Mutations of a nanobody modelled against a Chloroflexota HEPN domain-containing protein

A histidine, able both to hydrogen-bond and to pack against nonpolar side chains, was the most distinctive residue of the site on the target, a HEPN domain-containing protein from Chloroflexota. It lay on a helix, and the site extended over an aspartate-bearing loop and a second helical segment. All structures and binding outcomes below were computational estimates, and none was measured.

Target sequence: MTDWKEAYREELALAEQDRRAGKEGRARVRARRAAGHIVGEYLRRRGLPDPGPNALDRLRFLQGMAGLPAEVYVLIAHLTMKVDVNYRLPDGVDLLADAQRLAEVLLGEG

Starting nanobody (VHH) sequence: EVQLVESGGGVVQPGGSLRLSCVASRITYDLWSMAWYRQTPGNQRDWLATIIGEGFTRYADSVKGRFTVSRDNAKNTVYLQMNSLRPEDTALYYCRDQIRGYWGQGTLVTVSS

Predicted complex (target, then binder):
């Protein structure tokens, strides 16, 4: 087992806890961190440069690559989307679910 | 710029079914995050369902098991299949491009006993 999977699962568990407590902004930060671990492992497996441990830097690096499945670019667009003036994303954009789906598509994880 | 047009609304009895369509007329790239919403008078639009990429879908609890979102790439169309309709499903139904923020004009669904 790699450290990425433990860290990914921990971030999602904390995100779920924050969501249940009504702290959706914190849950989004956790979901992006989970996605960062997924991208970091993807880059490691491919022998590609890793821009560092910052989740948004990793997501933006991956966004600039060609040849990824179209779904991956959509998931990255969601994970990097700016909040509105009320600190919200559109209803139906669920970054916790996006991070889980990204793990499935990039790494084959459930 | 994406232009979105909904259709397929109408009047149905409780327990009936309808299929709504959302045609996207100008797609310049393959990024698809399309959602269905509905709105009753005096209320905010409620999210119902989203379809991402090749068909990954998510649903609001209120419609899980009754509504299904799908897509037809050849027609640039997203569908909302609505089964087991209830009077509380009466609303104006909209599609939305979740990434670009564009809305359709809406299609009216009336479920009346």
């Amino acid at each position: 087992m790699t450290d990425w999977k433990e860290a990914y699962r921990e971030e999602l568990a904390l995100a779920e806890q924050d969501r249940r407590a009504g702290k959706e902004g914190r849950a989004r930060v956790r979901a992006r961190r989970a996605a960062g671990h997924i991208v970091g492992e993807y880059l490691r497996r491919r022998g590609l440069p890793d821009p560092g441990p910052n989740a948004l830097d990793r997501l933006r690096f991956l966004q600039g690559m060609a040849g990824l499945p179209a779904e991956v670019y959509v998931l990255i667009a969601h994970l990097t989307m700016k909040v509105d003036v009320n600190y919200r994303l559109p209803d139906g954009v669920d970054l916790l679910a996006d991070a889980q789906r990204l793990a499935e598509v990039l790494l084959g994880e459930g | 710029e994406v232009q979105l047009v909904e259709s397929g609304g109408g009047v149905v009895q409780p327990g009936g079914s309808l299929r709504l369509s959302c045609v996207a007329s100008r797609i310049t790239y393959d990024l698809w995050s399309m959602a269905w919403y509905r709105q009753t008078p005096g209320n905010q639009r409620d999210w119902l369902a989203t379809i991402i990429g090749e068909g990954f879908t998510r649903y609001a609890d209120s419609v899980k098991g009754r509504f299904t979102v799908s897509r037809d790439n050849a027609k640039n169309t997203v569908y909302l299949q609505m089964n087991s309709l209830r009077p509380e499903d009466t609303a104006l139904y909209y599609c939305r491009d979740q990434i670009r923020g564009y809305w359709g004009q809406g299609t009216l669904v009336t479920v009346s006993s």

Residues were numbered sequentially along each chain, not by an antibody scheme. In the starting model, target His78 was held by binder Ser33 and Ile52, from the first and second complementarity-determining regions (CDR1 and CDR2). Binder framework residues Tyr37 and Trp47 met the target loop at Asp91. Each variant was compared with the parent sequence, meaning the best binder design up to that point.

(1) The L31F/W32T variant, modelled in complex with the target, was seemingly a much stronger binder. In CDR1, Leu31 had rested against target Tyr73, whereas Phe31 lay against Ala70, whose small side chain can leave room for a ring. Binder residue 32 only grazed target Val74 before and after, and binder Ile99 gained contact with target Val74 and His78. Removing the bulky tryptophan may have let the binder settle onto the helix, although the two mutations were not separated. Both were carried forward.

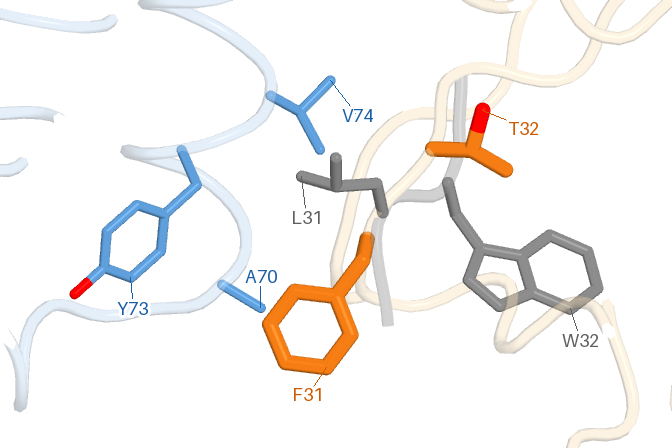
L31F/W32T near target Ala70, Tyr73 and Val74, with old side chains in gray, new ones in orange and target residues in blue. These views use one predicted model apiece and draw its polar contacts as dashes; a bond that most other predictions lack is treated as absent in the text.

(2) The binder bearing G55T/I99L outperformed the parent sequence in the predictions. Gly55 in CDR2 had made no consistent contact, while Thr55 hydrogen-bonded to target Arg101. In CDR3, Leu99 kept the contacts of Ile99 with target Ala77 and His78, but not Val74. Binder Thr50 gained a hydrogen bond to the target Gly92 backbone, and binder Arg58 moved its salt bridge from target Asp98 to Asp94. These changes may have outweighed the loss of hydrogen bonds from binder Tyr37 and Gln98 to the target Asp91 backbone. Both mutations were retained.

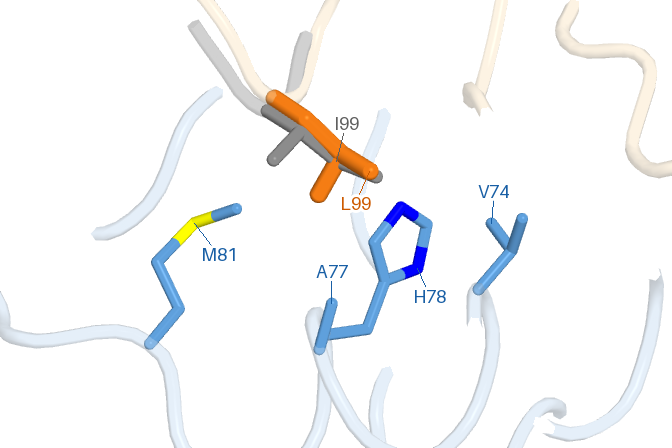
I99L beside target Val74, Ala77, His78 and Met81.

(3) With T28N, the binder was predicted to bind the target far less readily. Neither threonine nor asparagine at this CDR1 position made a lasting target contact, so the contacts did not explain the result. The mutation was discarded.

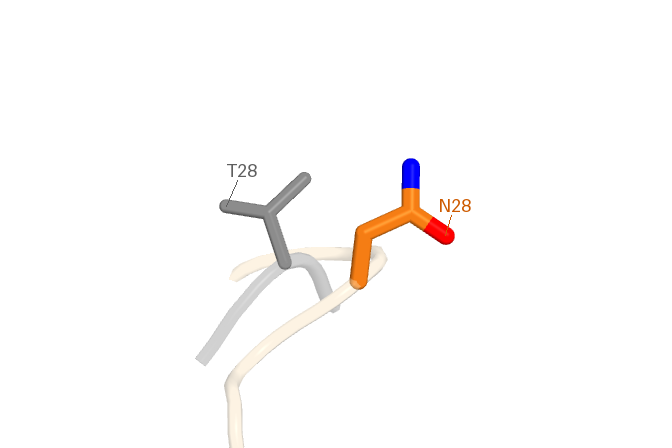
T28N, with no target residue near enough to be drawn.

(4) Where S33H/I52M was introduced, predicted affinity fell sharply, and the binder could not be placed reliably. Binder Ser33 had hydrogen-bonded to and pressed against target His78, while binder Ile52 covered target Val74 and His78. A histidine ring and a longer, more flexible methionine may have crowded this close fit. Neither was kept.

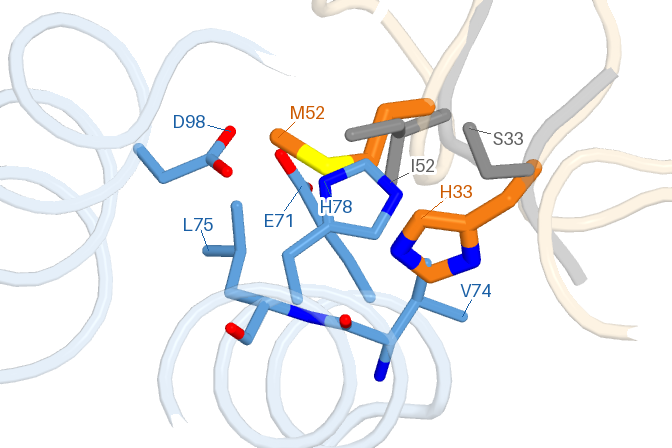
S33H/I52M laid onto the parent pose, near target Val74, Leu75 and His78.

(5) T28N/F56Y was expected to leave binding about as it was. In CDR2, Phe56 had packed against target Leu75, Ala97 and Arg101. Tyr56 still lay against Leu75 and Arg101 and hydrogen-bonded to the Ala97 backbone. Binder Gln98 gained contact with target Val93, but binder Thr55 lost its bond to Arg101. Asn28 again stayed clear of the target, and whether Tyr56 offset its earlier penalty was uncertain. The parent sequence was unchanged.

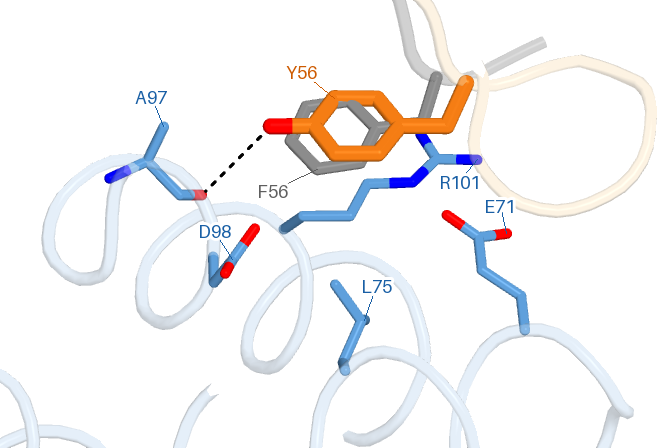
F56Y beside target Leu75, Ala97 and Arg101.

(6) Checked in silico, R58K/R96W looked like a major downgrade and gave no dependable binding geometry. Arg58 in CDR2 had formed both a salt bridge with target Asp94 and a hydrogen bond to the Gly92 backbone, and Arg96 in CDR3 had leaned on target Pro90. Lysine keeps the charge but lacks the broad guanidinium group suited to bridging partners, and tryptophan may have been too bulky beside the loop. Either could have been responsible, and both were dropped.

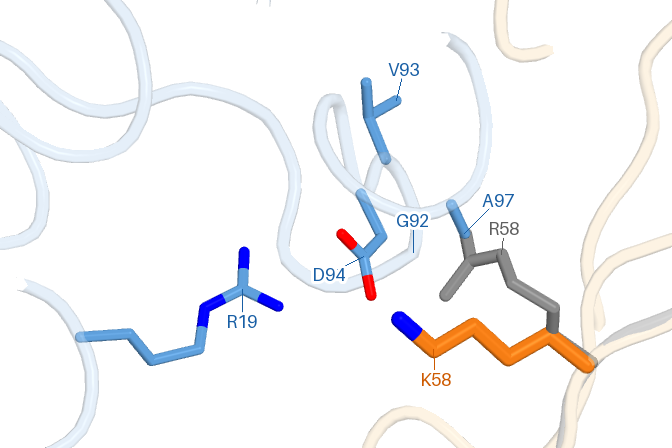
R58K laid onto the parent pose, near target Gly92, Val93, Asp94 and Ala97.

(7) The modelled F31W/Q98Y variant appeared to be a much weaker binder, and its position on the target was uncertain. Binder Phe31 had covered target Ala70, while Gln98 in CDR3 had only brushed target Met81, Pro90, Gly92 and Val93. Both mutations added aromatic bulk, possibly more than the helix or loop could accommodate. The variant was set aside.

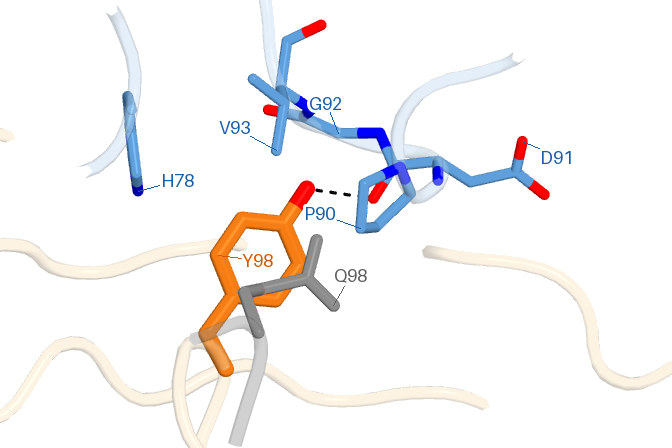
Q98Y near target His78 and the loop from Pro90 to Val93.

(8) The binder bearing S33I/Q98N was computed to underperform the parent sequence by a wide margin, with no well-defined complex. Isoleucine replaced the small, polar partner of target His78 with a branched hydrocarbon, and asparagine shortened a binder side chain that had scarcely reached the target. Disruption at His78 seemed the likelier cause, though it was not isolated. Neither mutation was adopted.

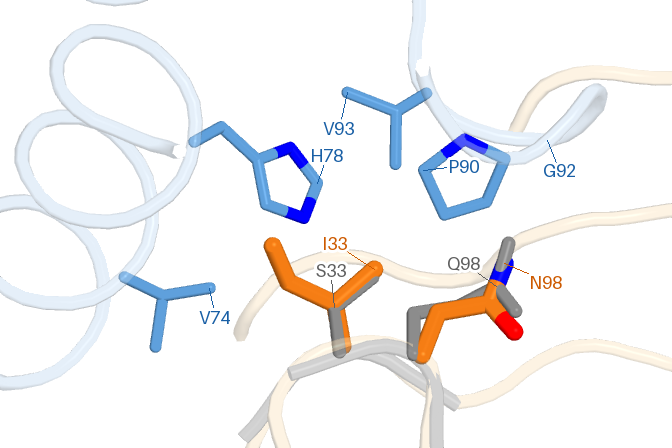
S33I/Q98N laid onto the parent pose, near target Val74, His78, Pro90 and Val93.

(9) Carrying F56T, the binder was predicted to bind the target much as before. Thr56 exchanged the ring's packing against target Leu75, Ala97 and Arg101 for hydrogen bonds to Glu71 and Arg101. Among other shifts, binder Thr50 and Thr55 lost their hydrogen bonds to the target, while binder Tyr37 regained its bond to the target Asp91 backbone. Polar contacts could apparently stand in for aromatic packing on this partly charged patch. The parent sequence kept Phe56.

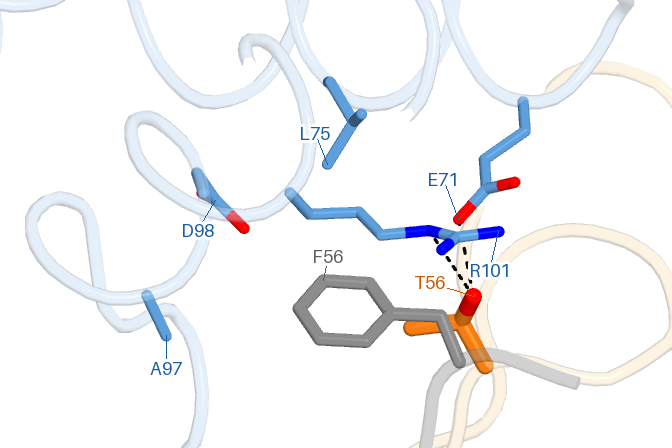
F56T beside target Glu71, Leu75, Ala97 and Arg101.

(10) Where Y29I was made, the binder's predicted affinity climbed. Neither side chain at this CDR1 position made consistent contact with the target, but binder Ile52 gained packing against target Leu75. The effect was probably indirect, perhaps through the shape of CDR1. Ile29 joined the parent sequence.

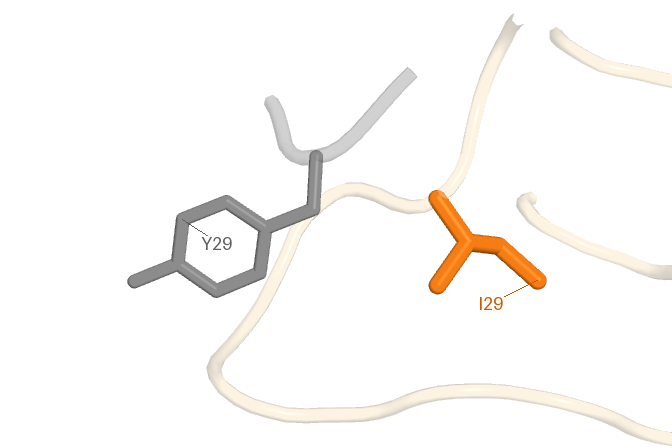
Y29I, with no target residue near enough to be drawn.

(11) R58P/L99A was expected to weaken binding greatly, and no reliable pose emerged. Proline could not reproduce the bonds from binder Arg58 to target Gly92 and Asp94, and might also have distorted the backbone. Alanine removed most of the side chain with which binder Leu99 had covered target Ala77 and His78. Loop and helix contacts were thus probably weakened together, and the variant was rejected.

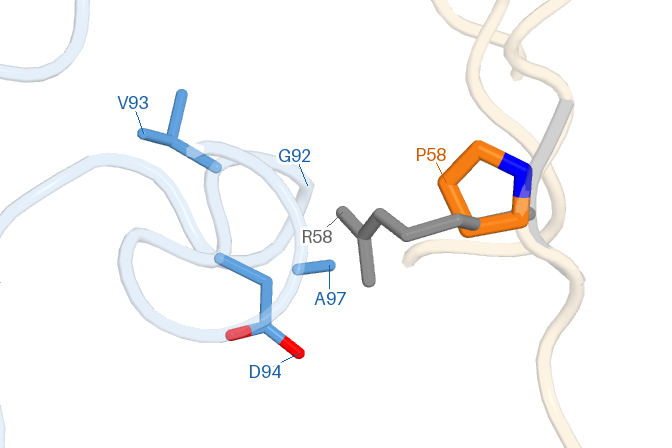
R58P laid onto the parent pose, near target Gly92, Val93, Asp94 and Ala97.

(12) Assessed in silico, T50L/T55W looked like a large step down. In CDR2, Leu50 touched target Gly92 but could not replace the threonine's hydrogen bond to its backbone. Trp55 lost the bond to target Arg101 and found no steady partner. Binder Ser33 also ceased to pack against target His78. New contacts from binder Tyr37 to target Asp91 and from binder Ile52 to target Glu71 evidently did not compensate, and both threonines stayed.

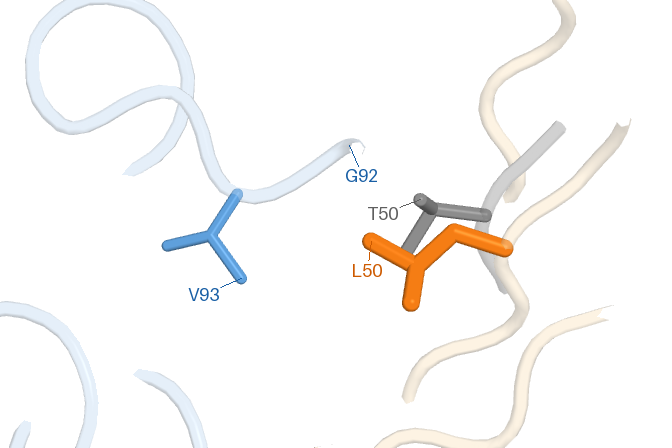
T50L beside target Gly92 and Val93.

(13) The F31L/T32W variant, modelled with the target, was seemingly a far weaker binder. It restored the starting residues at these CDR1 positions: the contact with target Ala70 disappeared, and binder Leu31 and Trp32 merely skimmed target Val74. This agreed with variant 1, again without separating the two positions. Phe31 and Thr32 were retained.

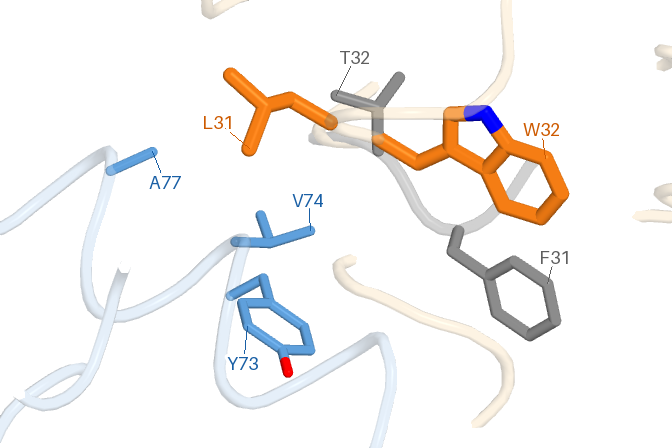
F31L/T32W near target Tyr73, Val74 and Ala77, with the parent binder laid onto the variant's pose.

(14) The binder bearing T32F/S33F fell far short of the parent sequence in the predictions and had no trustworthy placement. Phenyl rings replaced binder Thr32, which had lightly touched target Val74, and binder Ser33, the hydrogen-bonding partner of target His78. As in variants 4 and 8, the result suggested limited room against this helix. The variant was not carried forward.

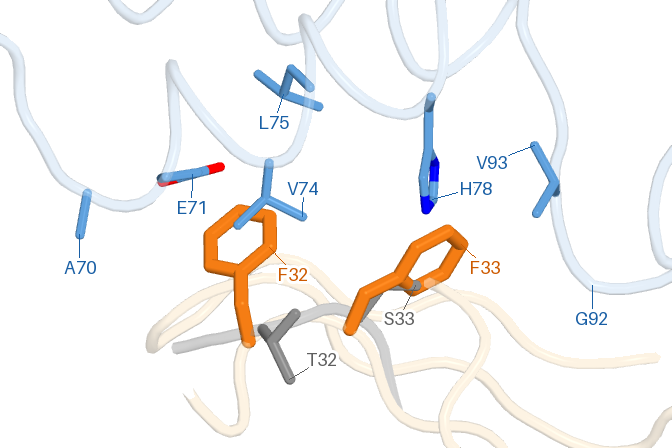
T32F/S33F laid onto the parent pose, near target Ala70, Val74, Leu75 and His78.

(15) With F31G/T50M, the binder was predicted to bind less readily. Gly31 gave up the packing against target Ala70. Met50 traded the hydrogen bond to the target Gly92 backbone for packing against His78, Gly92 and Val93. Binder Tyr37 gained a hydrogen bond to target Asp91, but binder Ser33, Ile52 and Arg96 lost packing against target His78, Leu75 and Pro90, respectively. The methionine's wider reach apparently did not make up for these losses, and neither mutation was kept.

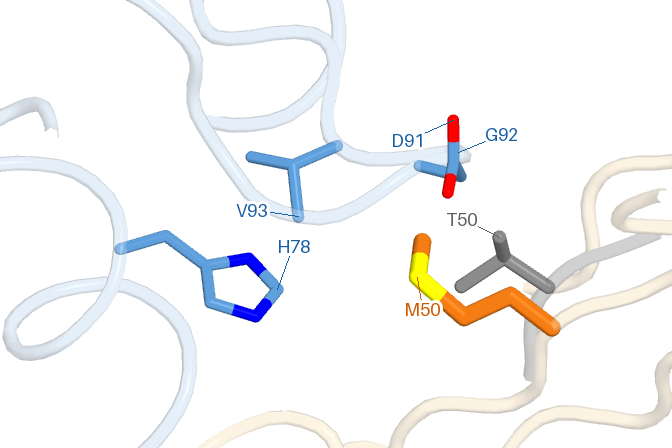
T50M beside target His78, Asp91, Gly92 and Val93.

(16) Where F56V/L99I was made, computed affinity declined. Binder Val56 reached only target Arg101, offering neither the breadth of a ring nor the hydrogen bonds of threonine. Binder Ile99 regained target Val74, but binder Thr50 lost its bond to target Gly92 and binder Ile52 lost contact with target Leu75. Either the reduced coverage at position 56 or the partial reversal of variant 2 could have accounted for the decline. The parent sequence stood.

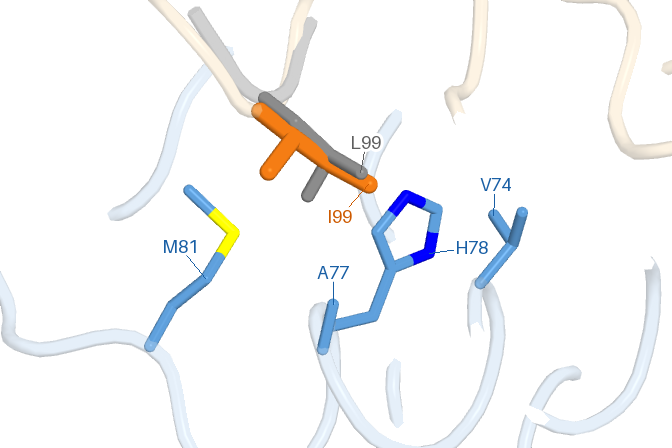
L99I beside target Val74, Ala77, His78 and Met81.

The best design overall was variant 10, which carried Y29I/L31F/W32T/G55T/I99L. It was predicted to bind far better than the starting nanobody, and its interface was modelled with confidence.

Final sequence: EVQLVESGGGVVQPGGSLRLSCVASRITIDFTSMAWYRQTPGNQRDWLATIIGETFTRYADSVKGRFTVSRDNAKNTVYLQMNSLRPEDTALYYCRDQLRGYWGQGTLVTVSS

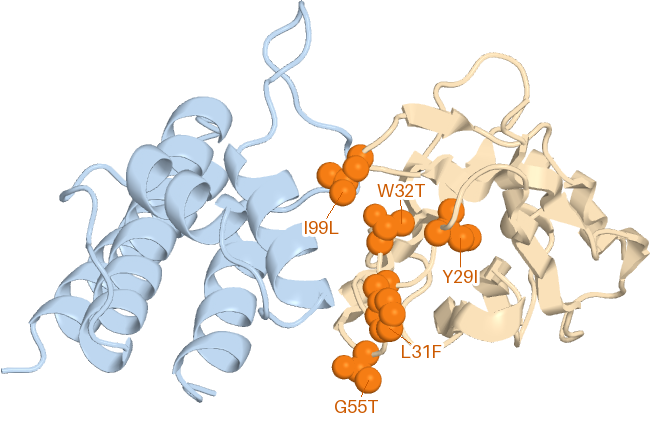
The final complex, with the target in pale blue, the binder in pale orange and side chains differing from the start as orange spheres.

Along the target helix, the predictions favored a small hydrogen-bonding residue, binder Ser33, against target His78, with aliphatic Ile52 and Leu99 covering that histidine and its nonpolar neighbours. They also favored binder Phe31 over target Ala70, paired with a compact Thr32, and Ile29 outside the direct interface. At the target loop, they favored binder Tyr37, Thr50 and Arg58 as hydrogen-bonding partners for the Gly92 backbone, with the arginine also pairing with target Asp94 and binder Trp47 and Arg96 supplying packing. Near target Arg101, they favored binder Thr55 and, at position 56, either an aromatic ring or a hydrogen-bonding threonine. They disfavored added bulk at binder positions 32 and 33, nonpolar replacements for Thr50 and Thr55, and loss of Phe31 or Arg58, although each of these inferences rested on paired mutations.